Researcher: The starting design is a 65-residue minibinder against sucrose-6-phosphate hydrolase from Enterobacterales, possibly just one domain of it.

Target: MKRNCTGQGNACDAPELDASRLEFELSAACAKLDFAGALHLTVDGNGLRLERASLQTGETLTRYWLGEVHHLRVLCDRSSVEIFINHGEGVMSSRYFPDQPARVRFEGASDITLRYWSLRGCMVE

Starting design: SETLAYLRPFFLRALRRAKRYLGADGVRSTFEPFEDVVREDFPGEITDDELRELFEEVAAEVEAE

Predicted starting complex, target first:
């Protein structure tokens, strides 16, 4: 059985979510998302930036999607994230390697619309 | 190889998500993100041909579902 939860608000009211089996969508002009301190997403006027540490060197790996971001759909678990930008205009897939429980925190955003789905078992399959 | 064995279920999950959210036409357009994953996390462990072959195999499987 699948369960769906919908919330709306600004960043200071957004819940910290368990990212271990999570799907959410976000509409915001500016936002920062922190996945267990190990992966960071930044939405601003230039686009979407994804940052995480390299397994090989420890240095920050950065990916960009350049363009105006209107909508993100994110699917994630304890070690991976898929991001669909503007309903498919851009796509990112990444691994991340938290040394703490996999949670996503929303920060630095105002006037956000957030919908999220608590997933059970194999729902994301 | 061990890398290919790891990548296959990762690709399956990601491409099923792409099909569900973008439709069948979106599946094959998502190759670049997997190039990025391999380049970042498995440098030098598989060839470009092995990566393309795995992607094509999994994409075809997902499209047929």
């Amino acid at each position: 059985m699948k369960r769906n939860c919908t919330g709306q608000g600004n960043a200071c009211d957004a819940p910290e979510l368990d990212a271990s089996r999570l799907e959410f969508e976000l509409s915001a002009a500016c936002a920062k998302l922190d996945f267990a301190g190990a992966l960071h997403l930044t939405v601003d006027g230039n686009g979407l930036r994804l940052e995480r540490a390299s397994l090989q060197t420890g240095e920050t790996l950065t990916r960009y999607w350049l363009g105006e971001v209107h909508h993100l759909r994110v699917l994630c678990d304890r070690s991976s994230v898929e991001i669909f930008i503007n309903h498919g205009e851009g796509v990112m897939s990444s691994r991340y390697f938290p040394d703490q429980p996999a949670r996503v925190r929303f920060e630095g955003a105002s006037d956000i619309t957030l919908r999220y789905w608590s997933l059970r078992g194999c729902m994301v399959e | 190889s061990e890398t290919l064995a790891y990548l296959r279920p990762f690709f399956l999950r990601a491409l099923r998500r792409a099909k569900r959210y973008l439709g069948a036409d979106g599946v094959r357009s998502t190759f670049e993100p997997f190039e990025d994953v391999v380049r970042e996390d498995f440098p030098g462990e598989i060839t470009d041909d092995e990566l393309r072959e795995l992607f094509e195999e999994v994409a075809a499987e997902v499209e047929a579902e």

How does it sit?

Modeller: Its first two helices lie across the target's strands. Helix 1 covers the target's Leu75, Glu82 and Phe84, while helix 2 rests on Val91 to Ser93 and presents acidic side chains to Arg52, Arg63 and Arg95. All structures and binding effects here come from computation, not measurement.

Researcher: Is the A14M, E40K variant expected to keep, gain or lose binding?

Modeller: Likely to keep it. The binder's Met14 touches the target's Glu82, as alanine does. Lys40 gives up salt bridges to the target's Arg52 and Arg63 but hydrogen-bonds to its Thr62 backbone. The binder's Glu32 now pairs with that Arg63, perhaps compensating. The starting design remains the incumbent, our best so far.

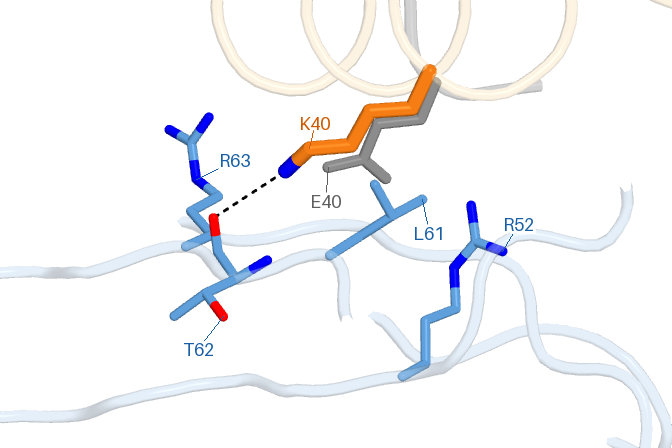
E40K near the target's Arg52, Leu61, Thr62 and Arg63, with the old side chain gray, the new one orange and target residues blue. In every panel, a dashed line is a polar contact in that particular model; a bond that most other predictions lack is treated as absent in the text.

Researcher: Is the L12R, G26R variant a weaker or stronger predicted partner?

Modeller: Stronger, it appears. In the binder's loop, Arg26 hydrogen-bonds to the backbone of the target's Gly88, where glycine made no steady contact. Position 12 has no lasting contact either way. The new bond is a plausible cause, though neither mutation is isolated. Both enter the incumbent.

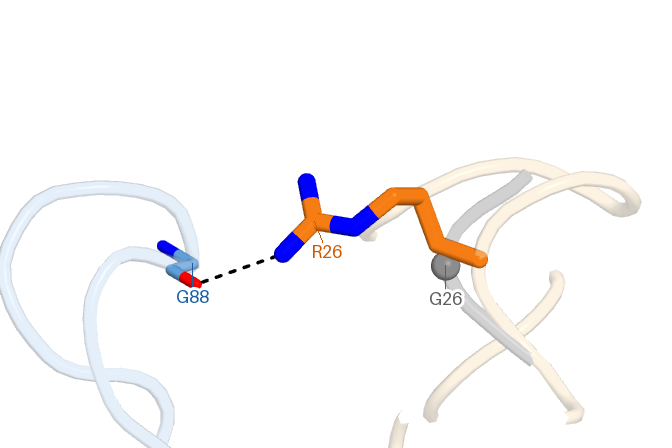
G26R beside the target's Gly88.

Researcher: Is the computed effect of F10Y with D41G on affinity positive, negative or null?

Modeller: Strongly negative, with no reliable bound arrangement. In the incumbent, the binder's Phe10 and Asp41 both lie against the target's Arg95, and Asp41 forms salt bridges with it and Arg52. Glycine removes that charge and may loosen the helix, but this pair cannot separate the causes.

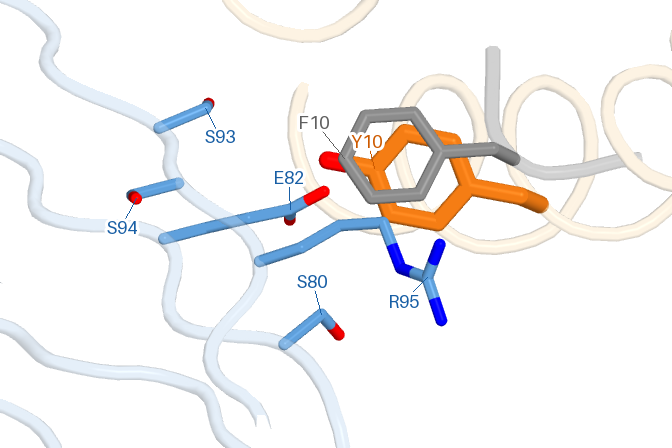
F10Y near the target's Ser80, Glu82, Ser93, Ser94 and Arg95.

Researcher: Sort L22T with V37I by prediction: stronger binder, weaker binder or no change.

Modeller: Much weaker binder, and it sits differently. The binder's Thr22 loses leucine's hydrophobic contact with the target's Phe84. Position 37 leaves the target's Ser93, and the isoleucine meets Arg52, Leu55, Tyr96 and Phe97 instead. Either mutation might drive the shift.

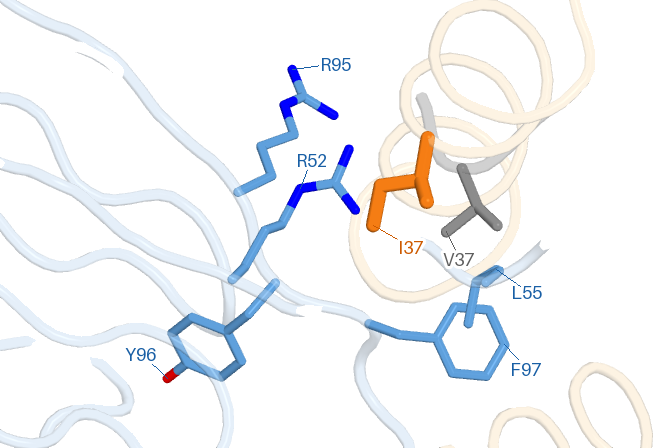
V37I with the target's Arg52, Leu55, Arg95, Tyr96 and Phe97, the earlier binder overlaid on the variant's pose.

Researcher: Should D41N keep, gain or lose binding?

Modeller: It is predicted to lose a great deal, and no convincing pose emerges. Asparagine is about the size of aspartate but neutral, so it cannot form salt bridges with the target's Arg52 and Arg95. I infer that the binder needs the charge here, which could also explain the variant containing D41G.

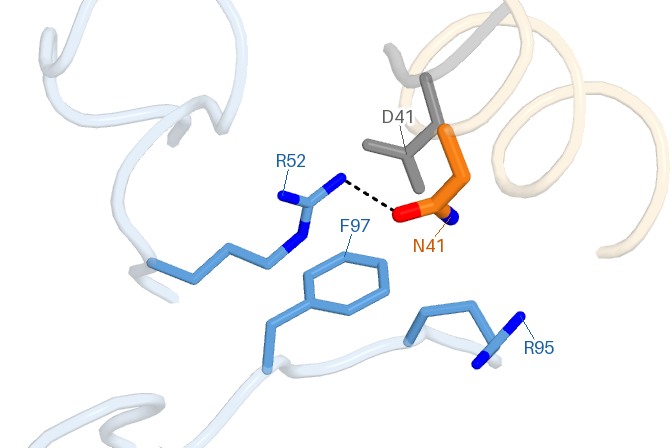
D41N near the target's Arg52, Arg95 and Phe97.

Researcher: Does Y21F make a weaker or stronger partner in the model?

Modeller: Apparently neither. In this incumbent, the binder's Tyr21 on helix 1 hydrogen-bonds to the target's Glu23 and touches Arg73 and Leu75. Phenylalanine loses the bond but lies against the target's Arg73 and Phe84, so the hydroxyl seems dispensable. The incumbent keeps tyrosine.

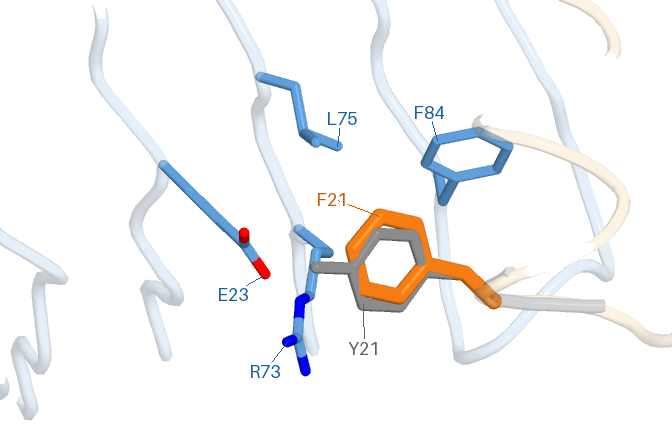
Y21F among the target's Glu23, Arg73, Leu75 and Phe84.

Researcher: What is the predicted effect of R17Y with P33A on affinity?

Modeller: Strongly negative, and the binder has no dependable placement. Its Arg17 normally lies over the target's Leu75 and Phe84 and pairs with Glu82, while its Pro33 nestles against the target's Val91, Met92 and Ser93. The variant removes a charge from one helix and a compact ring from the other, and either could matter.

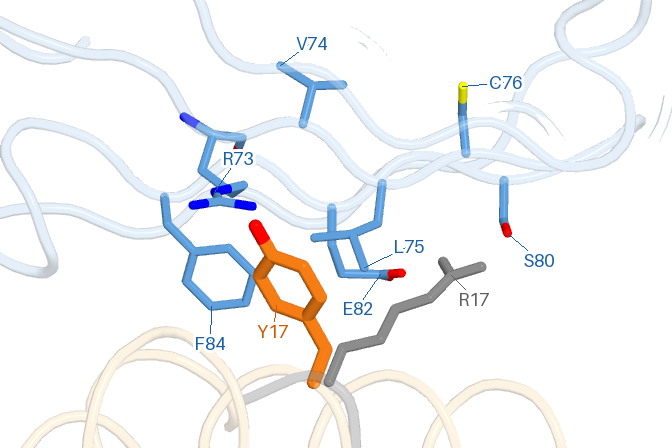
R17Y overlaid on the earlier design's pose, near the target's Leu75, Glu82 and Phe84.

Researcher: Which predicted bin takes A18D, R26T, E40D and F42H together: stronger, weaker or unchanged?

Modeller: Far weaker, without a trustworthy pose. The binder's Ala18 touches the target's Phe84, an unfriendly neighbour for aspartate. Thr26 may not reach the target's Gly88, Asp40 shortens the reach toward its Arg52 and Arg63, and His42 replaces a phenyl ring against its Arg95. No single mutation can be blamed.

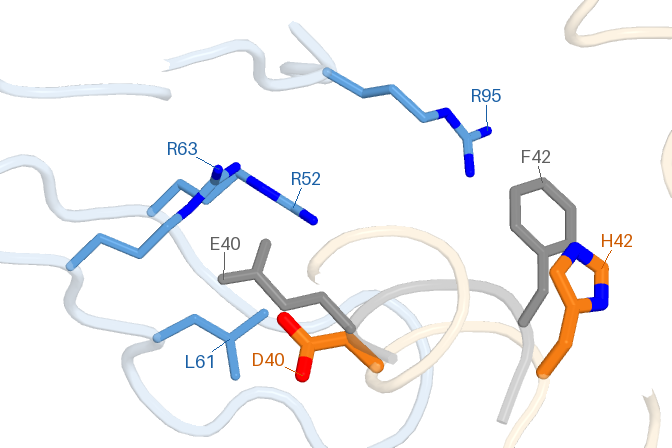
E40D and F42H overlaid on the earlier design's pose, near the target's Arg52, Leu61, Arg63 and Arg95.

Researcher: Is E40Q expected to keep, gain or lose binding?

Modeller: Likely to lose binding. The binder's Gln40 still touches the target's Leu61, but a hydrogen bond to Arg63 replaces the salt bridges to Arg52 and Arg63. The binder's Arg17 also loses its pairing with the target's Glu82. Charge probably helps at position 40, though the earlier lysine variant, with its new Glu32 pairing, manages without an acid there.

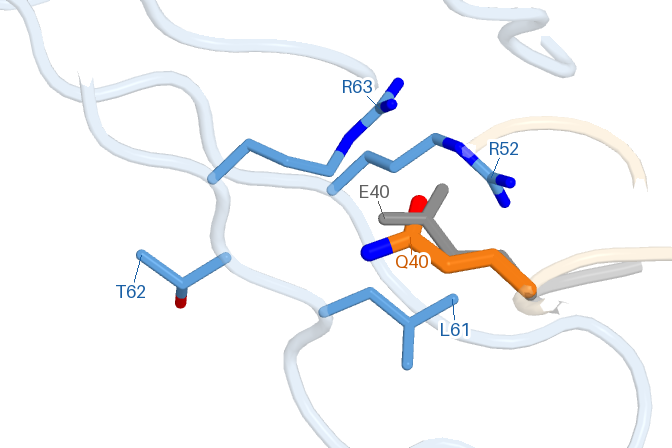
E40Q near the target's Arg52, Leu61, Thr62 and Arg63.

Researcher: Is the F34L, V37S variant a weaker or stronger predicted partner?

Modeller: Weaker, it appears. On helix 2, Leu34 settles against the target's Ser93, which phenylalanine only grazes, but Ser37 loses valine's firm contact there. The binder's Pro33 also leaves that serine, and its Arg17 and Asp36 lose salt bridges to the target's Glu82 and Arg63. A smaller, polar residue at 37 may seat the helix poorly.

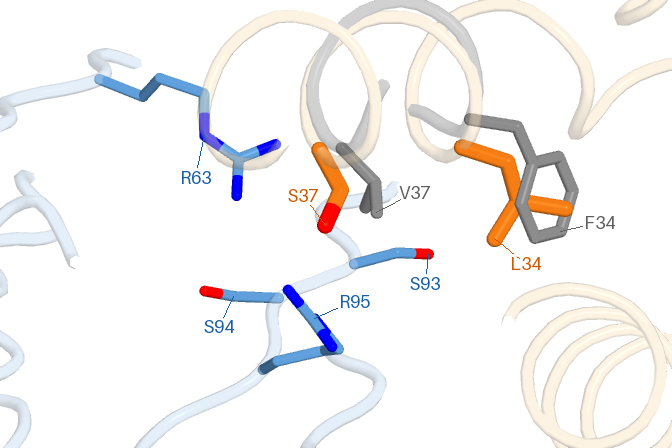
V37S and F34L near the target's Arg63, Ser93, Ser94 and Arg95.

Researcher: Taking Y6F, R20L, P33N and D41S together, is the computed effect on affinity positive, negative or null?

Modeller: Strongly negative. The binder's Phe6 stays against the target's Arg95 without tyrosine's hydrogen bond, and Leu20 loses the salt bridge to the target's Glu23. Asn33 adds hydrogen bonds to the target's Arg63 and Ser93, but Ser41 offers only a hydrogen bond to Arg52 in place of aspartate's salt bridges. That loss fits D41N, although the other mutations may contribute.

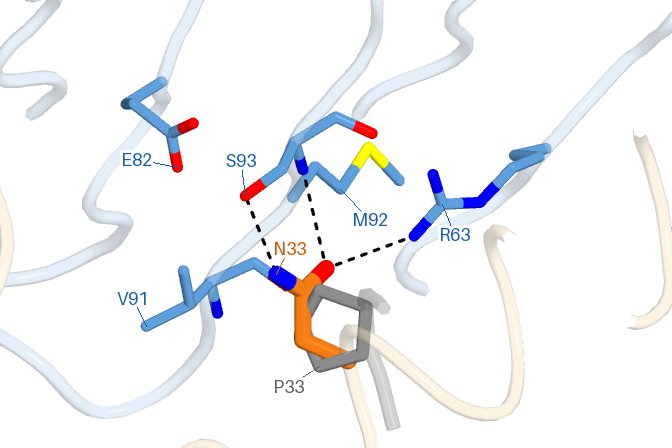
P33N near the target's Arg63, Val91, Met92 and Ser93.

Researcher: Sort F42Y by prediction: stronger binder, weaker binder or no change.

Modeller: Weaker binder. Phe42, in the loop after the binder's helix 2, rests against the target's Arg95. Tyrosine trades that packing for a hydrogen bond to the same arginine, which suggests the ring contact is worth more here.

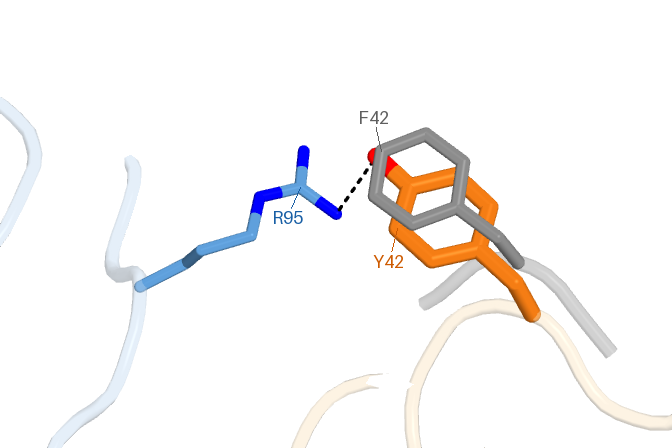
F42Y beside the target's Arg95.

Researcher: Is F34L alone expected to keep, gain or lose binding?

Modeller: Likely to gain binding, and it joins the incumbent. The binder's old and new side chains both just brush the target's Ser93, so contacts do not explain the gain. The result does point to V37S as the liability in the earlier pair.

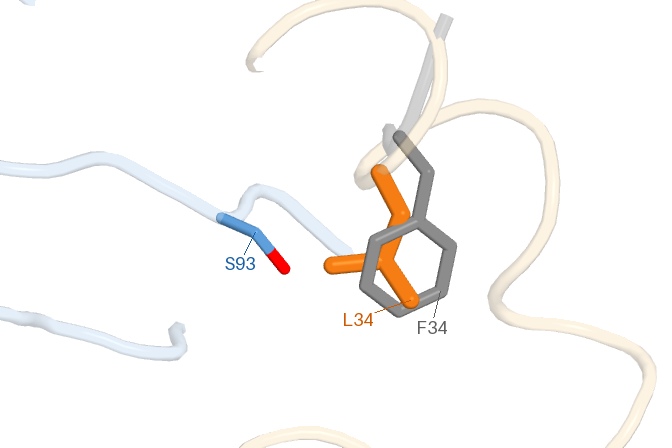
F34L beside the target's Ser93.

Researcher: Do Y6F, F10Y, R13K and A60R together make a weaker or stronger predicted partner?

Modeller: Stronger, it appears, and all are carried forward. The binder's Phe6 gives up a hydrogen bond but stays on the target's Arg95. Tyr10 keeps its own contact there, touches the target's Ser80 and hydrogen-bonds to the Ser94 backbone. Lys13 preserves the salt bridge to the target's Asp77 and adds a hydrogen bond to Ser80. Arg60, on helix 3, makes no steady contact. The added bonds may help, but the credit belongs to the set.

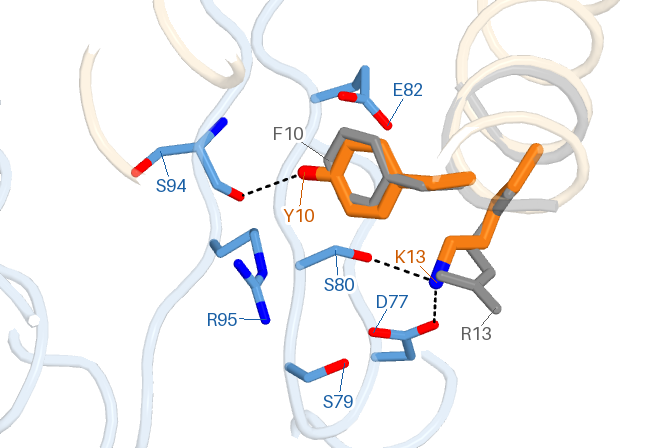
F10Y and R13K near the target's Asp77, Ser80, Ser94 and Arg95.

Researcher: Is the modelled effect of A14T with R17Y on affinity positive, negative or null?

Modeller: About null, so the incumbent stands. The binder's Tyr17 loses arginine's salt bridges to the target's Asp77 and Glu82, but lies against Leu75, Glu82 and Phe84. The binder's Thr14 adds a hydrogen bond to that glutamate, possibly compensating. This casts suspicion on P33A in the earlier pair, though the surrounding sequence differs.

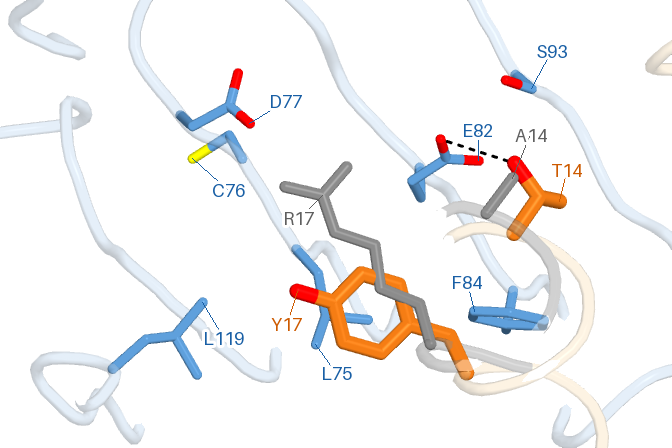
R17Y and A14T near the target's Leu75, Asp77, Glu82 and Phe84.

Researcher: Which predicted bin takes R17Q, A18P, Y21R and L22Y together?

Modeller: Much weaker binder, with no credible pose. Gln17 removes the binder's charge facing the target's Asp77 and Glu82. The other mutations replace side chains touching the target's Phe84. Proline may disrupt helix 1, Arg21 could repel the target's Arg73, and Tyr22 is bulkier than leucine. Their effects cannot be separated.

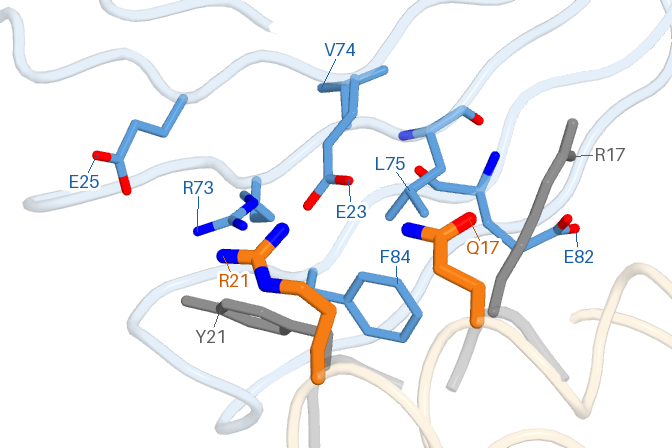
R17Q and Y21R overlaid on the earlier design's pose, near the target's Glu23, Arg73, Leu75, Glu82 and Phe84.

Researcher: Which design is best overall?

Modeller: The incumbent carrying Y6F, F10Y, L12R, R13K, G26R, F34L and A60R. It is predicted to bind far better than the start, with a confidently modelled interface.

Final design: SETLAFLRPYFRKALRRAKRYLGADRVRSTFEPLEDVVREDFPGEITDDELRELFEEVAREVEAE

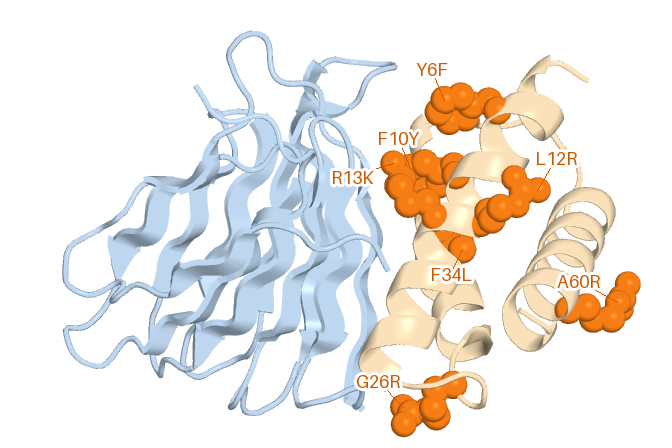
The final complex, with the target pale blue, the binder pale orange and side chains that differ from the start as orange spheres.

Researcher: What does this target want from a binder?

Modeller: The predictions favor acidic side chains facing the target's Arg52, Arg63 and Arg95, above all the binder's Asp41, supported by Glu40 and Asp36. Aromatic rings at binder positions 6, 10 and 42 cover that Arg95, with phenylalanine preferred at 42. The binder's Lys13 and Arg17 complement the target's Asp77 and Glu82, although Tyr17 is tolerated alongside Thr14.

Around the target's Phe84, the favored binder has a small Ala18, an aromatic residue at 21 and Leu22, with Arg26 reaching the target's Gly88 backbone. Near the target's Ser93, it has Pro33, Leu34 and Val37. Several of these preferences rest only on combined mutations.

The predictions argue against neutralizing the binder's Asp41 or Glu40 alone, shrinking Val37 to serine, or trading Phe42's packing for a hydrogen bond.